Mutating a minibinder against a Lewinella protein

The starting design is an 82-residue minibinder, modelled with the loop between its second and third helices lying against the target, the NADH:ubiquinone oxidoreductase intermediate-associated protein 30 domain-containing protein from Lewinella sp. 4G2. All structures and binding effects here are computed, not measured.

Target: MTNKTSGLRTITDFTDNNLGWSIQDDRVMGGVSRGNAELTETGHLRFWGTVSLENNGGFSSVQSNYDQTYDLEGTKKFVLRVKGDGKDYTFRVKRARSERHSYAHTFPTTGEWETVEIPFGELTPTFRGYTPNLPAYAGEPINQLRFLIGNKKPQDFELLVDRVGVE

Starting design: MLTDAEIVRIVFERFEARGELAKLPKDPGAPPLDEAYLLKLYENGTSGVDPDDFTPAWQRFLRDFFRELREQRARDEAAARR

Co-folded model of the target and the binder:
Amino acid sequence: MTNKTSGLRTITDFTDNNLGWSIQDDRVMGGVSRGNAELTETGHLRFWGTVSLENNGGFSSVQSNYDQTYDLEGTKKFVLRVKGDGKDYTFRVKRARSERHSYAHTFPTTGEWETVEIPFGELTPTFRGYTPNLPAYAGEPINQLRFLIGNKKPQDFELLVDRVGVE
Amino acid sequence: MLTDAEIVRIVFERFEARGELAKLPKDPGAPPLDEAYLLKLYENGTSGVDPDDFTPAWQRFLRDFFRELREQRARDEAAARR
């Protein structure tokens, strides 16, 4: 019990727009999915819209835009507070903007507010639909956070995020 | 009717003949552009593929390539009904 909530460190609680969130979806490659993002008055990131498989699509995401590095020294996992809609979402981080791959973990949601804990070693590298032969994420500094949905089917979706932290 | 691999080959050879592959920027450390990767992407769609993994030139190439694949499949289907 020595590390209850006293070890939790907040990366963002969405009470200000320091990170500059924007949508990236499959339209840049000809798809027709439509994602939306906003910071709500109650301090949540709201990521919502429609995923379509038309035109070889199937992807929507929201990503932070500021070139800002978060040092995660002394921590072992991401801790997310989310409310989804029963669909699976993927959490991704990048260590640097110039880096080709990202580190990703897919989590289910229940429709209720819940805490999702992601040990760093469960974030695995991904690039162009492949899992490169690289180690899992080890807690290095990061400069981008992303949430995405792709589940290989058409869906209306909504994810609320109250907090992204590390512990 | 033609297989997905045959459709991809037809369109790939067309793009190659038009010099469209040669115009793409080199991307060291990335897998080479080849028919096998494009076939995988045609069959599976982009559901697990992050557009940020590609340069804008590659994004435009994929948009155009997918459009021509869909057009080629439609032509093949129309011909098969005759």

In that binder loop, Asp50 and Asp52 form salt bridges with target Arg146, and Asp50 also pairs with Arg92. Binder Thr46, Pro51 and Phe54 join the third helix in surrounding target Met29, while binder Asp27, in an earlier loop, pairs with target Arg100 and Arg128. This design is the first incumbent, the best so far, on which each new design is built until one beats it.

With Asp27 to His and Gln59 to Glu, the binder is expected to bind less tightly. His27 hydrogen-bonds to target His101 but gives up both arginine salt bridges, and Glu59, in the third helix, keeps target Val28 but loses Met29. Either loss could be responsible, and neither mutation is kept.

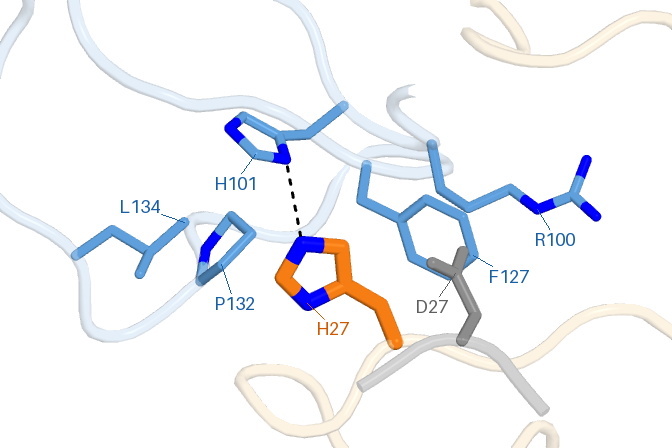
Asp27 to His, with the old side chain gray, the new one orange, and target residues including Arg100, His101 and Phe127 blue. Dashes in these pictures mark polar contacts in a single prediction; the text counts only contacts that most of the models share.

Thr55 to Leu and Leu62 to Ile in the binder are predicted to strengthen binding. Loop position 55, previously without a steady partner, now grazes target Arg100, and Ile62 rests on target Met29 as leucine did. Better nonpolar packing at either site may explain the gain. This design becomes the incumbent.

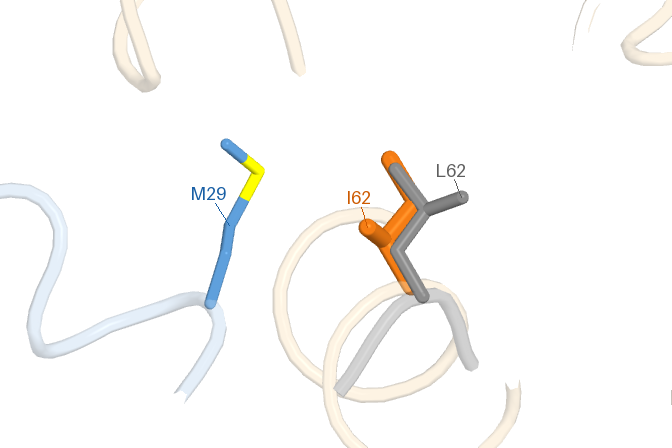
Leu62 to Ile beside target Met29.

With the incumbent as the baseline, Thr46 to Met leaves predicted affinity about level. The longer residue adds contacts with target Asp26 and Gly57, including a backbone hydrogen bond to the latter, but binder Arg70 loses its bond to target Asn56. The effects may cancel, and the incumbent stays.

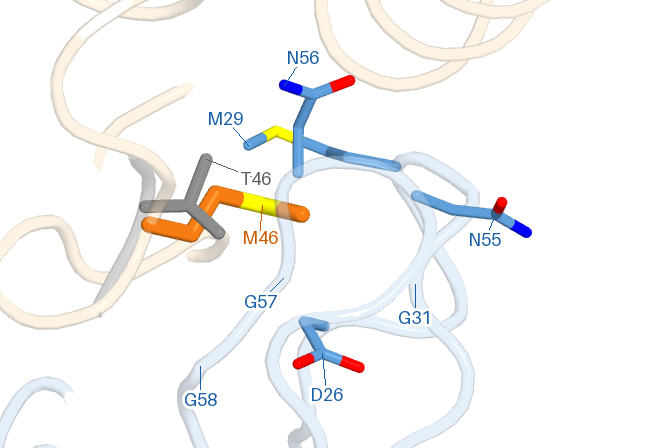
Thr46 to Met near target Asp26, Met29, Asn56 and Gly57.

With Thr46 to Met and Trp58 to Glu together, the binder is expected to bind more tightly. Met46 behaves as before, while position 58, early in the third helix, trades packing against target Arg128 for a salt bridge to it. Since Met46 alone is neutral, the new charge pair probably supplies the gain. Both mutations carry forward.

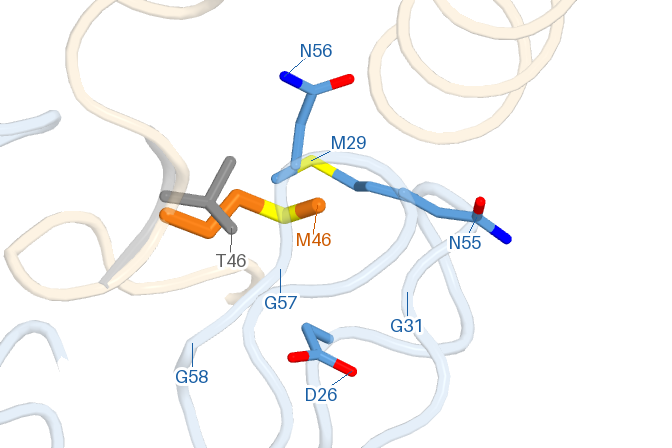
Thr46 to Met among target Asp26, Met29, Asn56 and Gly57.

Two binder loop mutations, Met46 to Phe and Asp50 to Ser, weaken modelled binding. Phe46 loses target Asp26 and the backbone bond to Gly57. Ser50 offers only a hydrogen bond to target Arg146, likely a poor substitute for a carboxylate pairing with both Arg92 and Arg146. Both are dropped.

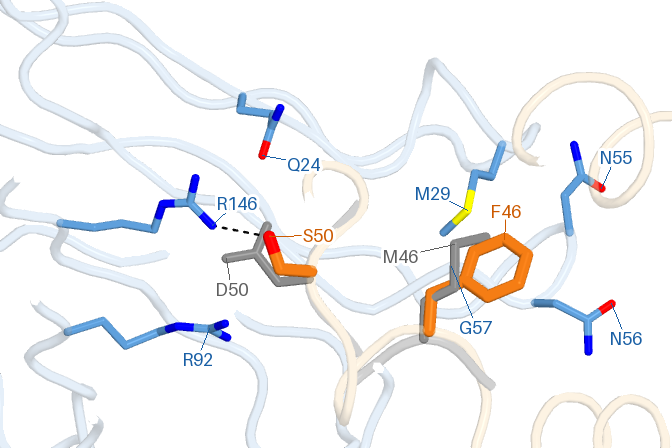
Met46 to Phe and Asp50 to Ser, with target Met29, Asn56, Arg92 and Arg146.

Relative to the incumbent, Met46 to Ile with Phe54 to Lys lowers predicted affinity sharply. Ile46 lacks the backbone bonds to target Asn56 and Gly57, and Lys54 leaves target Met29 and Arg128 for Ser98. Branching near the backbone and a charge replacing a packed ring could each unsettle the loop. The incumbent stands.

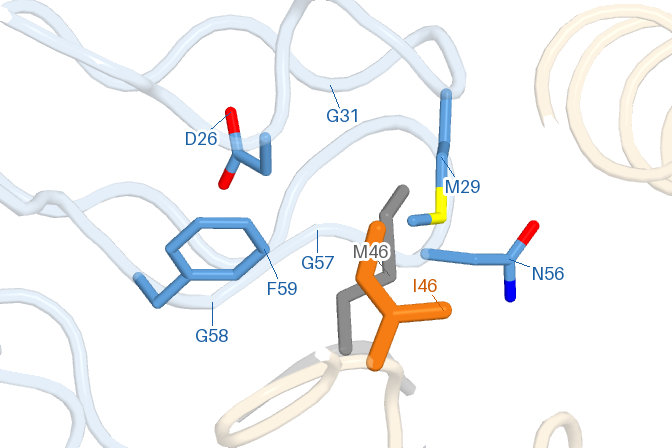
Met46 to Ile near target Met29, Gly57 and Phe59.

With Pro51 to Ile and Gln59 to Glu, the binder is expected to bind far less tightly. Ile51 touches the same target residues as proline, but Glu59 loses target Val28, and binder Met46 loses several contacts. Proline's rigidity may hold the loop in shape, though this rejected pair cannot isolate that effect.

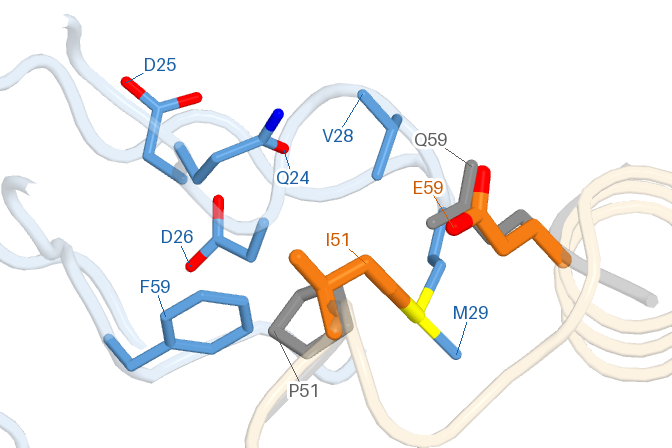
Pro51 to Ile and Gln59 to Glu, with target Gln24, Val28, Met29 and Phe59.

Phe54 to Arg and Glu58 to Leu in the binder are predicted to weaken binding greatly. No reliable bound arrangement emerges, so new contacts cannot be read. Putting a positive charge near target Arg128 while removing its acidic partner is a plausible cause, as is losing the ring against target Met29. Neither is adopted.

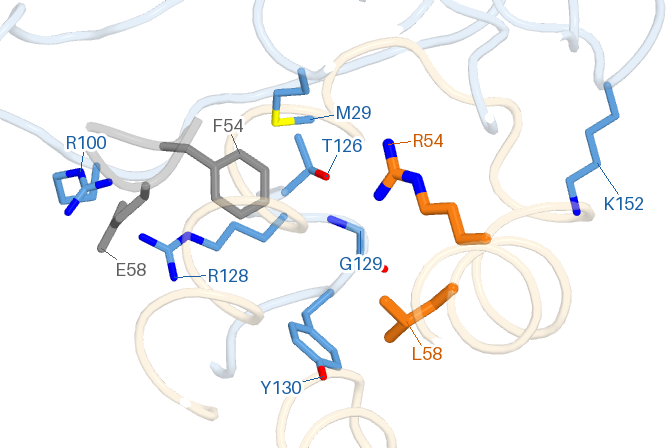
Phe54 to Arg and Glu58 to Leu, overlaid on the incumbent's pose near target Met29 and Arg128.

Against the incumbent, Asp53 to Met lowers computed affinity. This loop residue's backbone still bonds to target Arg100 and Arg128, but methionine cannot reproduce aspartate's hydrogen bond to the Arg128 backbone. Added packing on target Thr126 apparently fails to compensate, so Asp53 stays.

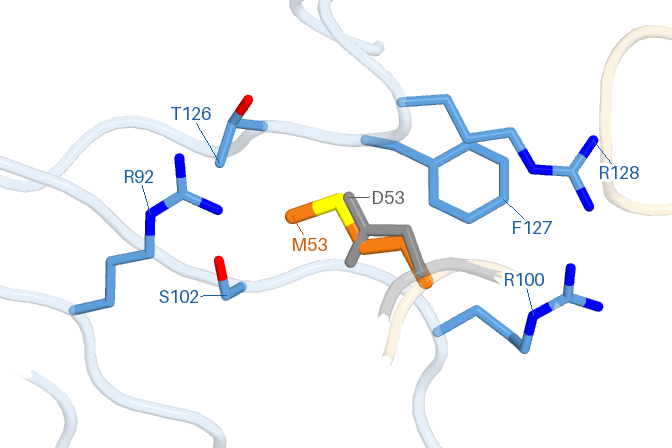
Asp53 to Met beside target Arg100, Thr126, Phe127 and Arg128.

With Gln59 to Met, the binder is expected to bind less tightly. Both side chains lie against target Val28 and Met29, so the contacts do not explain the drop. Glutamine is retained, a reminder that nonpolar neighbors need not reward a greasier residue.

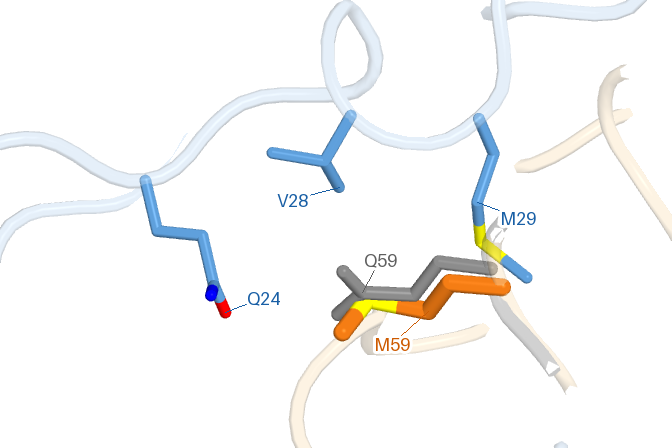
Gln59 to Met near target Gln24, Val28 and Met29.

In the binder's central loop, Pro51 to Glu and Phe54 to Leu greatly weaken modelled binding. Glu51 keeps target Gln24 but loses Val28, Met29 and Phe59, and Leu54 shifts from target Met29 to Val28. A charge probably suits this nonpolar patch poorly, and leucine may fill less of it than the ring does. Both are discarded.

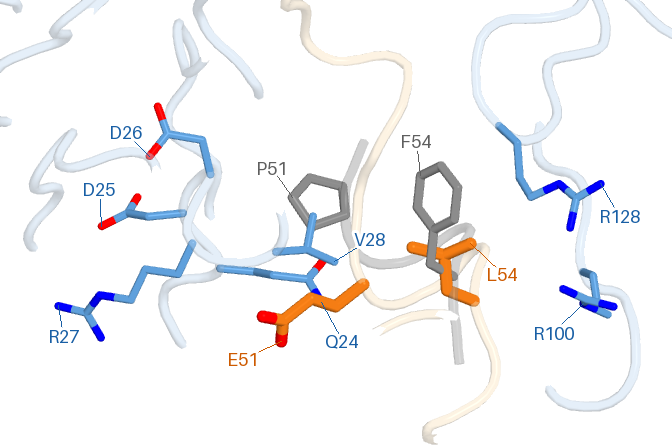
Pro51 to Glu and Phe54 to Leu, with target Gln24, Val28 and Arg128.

Compared with the incumbent, Asn44 to Gly keeps predicted affinity near baseline. Neither residue makes steady contact with the target from this spot in the second helix, and Asn44 remains.

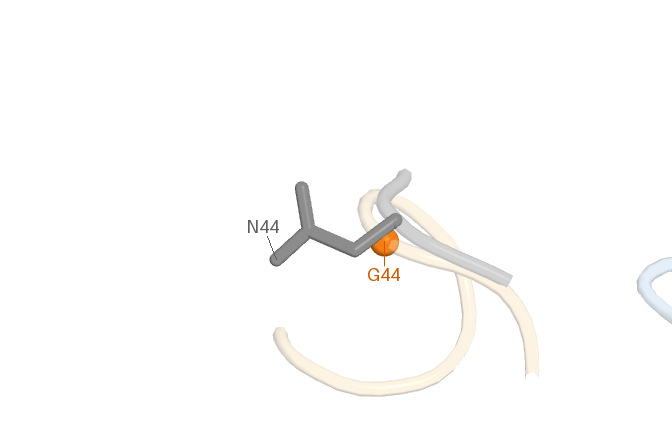
Asn44 to Gly, with no target residue close enough to draw.

With Arg60 to Tyr and Arg70 to Met, both in the third helix, the binder is expected to bind less tightly. Tyr60 loses a faint touch on target Val28. Met70 leans on target Asn56 but cannot make arginine's hydrogen bond to Asn55, and binder Met46 loses its backbone bonds to that same target loop. This thinner polar network may be the cost, and both arginines stay.

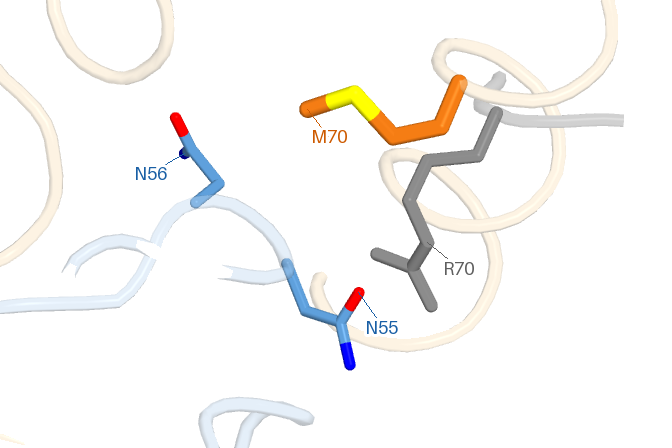
Arg70 to Met beside target Asn55 and Asn56.

A third-helix mutation, Phe66 to Leu in the binder, is predicted to strengthen binding. Leucine still sits against target Asn56, and binder Arg70 gains hydrogen bonds to target Asn56 and the Asn55 backbone. The smaller side chain may give Arg70 room to settle. This design becomes the incumbent.

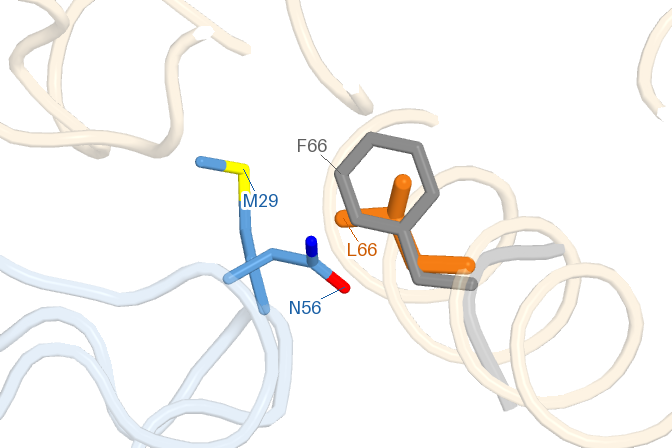
Phe66 to Leu near target Met29 and Asn56.

From that baseline, Ser47 to Asn with Gln59 to Leu lowers computed affinity sharply. Serine's hydrogen bonds to the backbones of target Gly58 and Lys152 give way to bonding with the Asn151 backbone, suggesting that the small hydroxyl fits this niche better. Leu59 keeps target Val28 and Met29 but may share the blame. Neither carries forward.

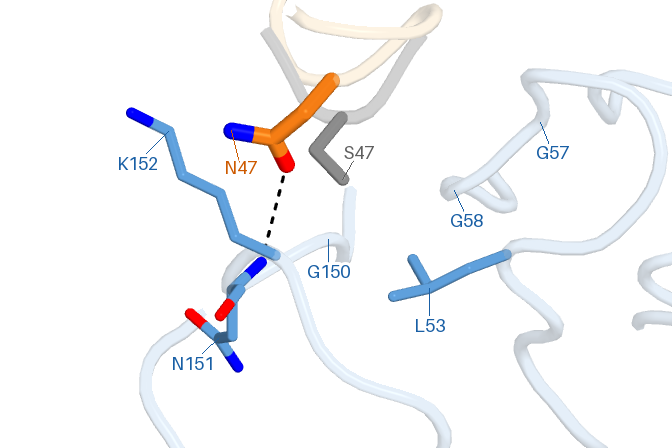
Ser47 to Asn among target Gly58, Gly150, Asn151 and Lys152.

With Gly48 to Leu and Asp53 to Asn, the binder is expected to bind less tightly. Loop position 48 goes from brushing target Gly129 to resting on Lys152. Asn53 preserves aspartate's hydrogen bonds but loses the salt bridge it makes to target Arg92 in the incumbent. Lost charge or added bulk could be responsible, and the incumbent holds.

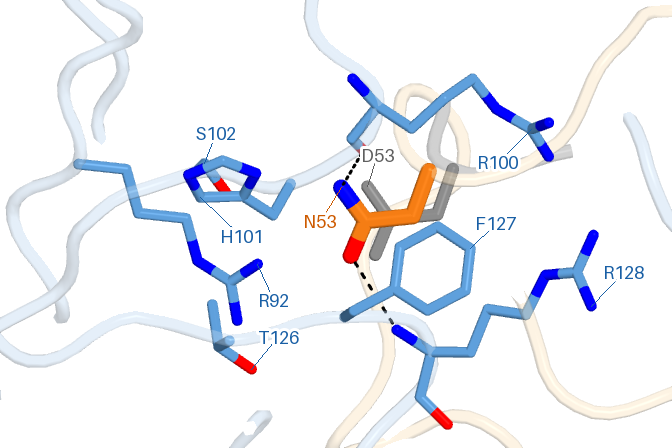
Asp53 to Asn near target Arg92, Arg100, Phe127 and Arg128.

The best design overall combines Thr46 to Met, Thr55 to Leu, Trp58 to Glu, Leu62 to Ile and Phe66 to Leu. Its interface is modelled with confidence, and its predicted binding is far better than the starting design's.

Final design: MLTDAEIVRIVFERFEARGELAKLPKDPGAPPLDEAYLLKLYENGMSGVDPDDFLPAEQRFIRDFLRELREQRARDEAAARR

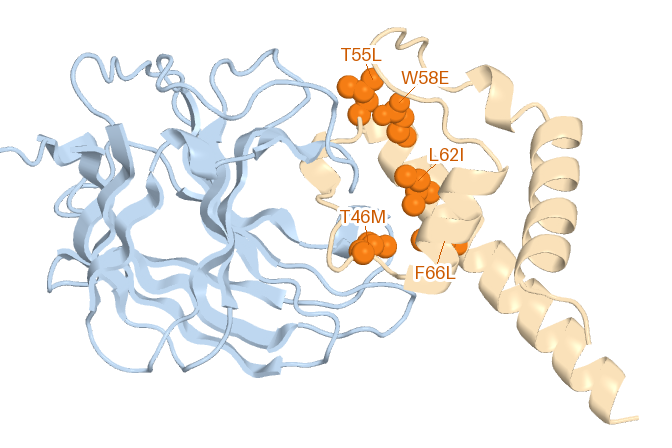
The whole final complex, with the target pale blue, the binder pale orange and the mutated side chains as orange spheres.

The predictions favor a binder that meets this target's arginines with acids: binder Asp50, Asp52 and Asp53 at target Arg92 and Arg146, Glu58 at target Arg128, and Asp27 at target Arg100. Around target Met29, they favor nonpolar packing from binder Pro51, Phe54 and Ile62, with glutamine kept at 59. Along the target loop from Asn55 to Gly58, they favor a hydrogen-bond network built from methionine or threonine at binder position 46, a small Ser47 and Arg70, with leucine rather than phenylalanine at 66. They argue against removing the interface acids, placing charges at 51 or 54, and disturbing the backbone bonds around 46 and 47, although most of those warnings rest on paired mutations.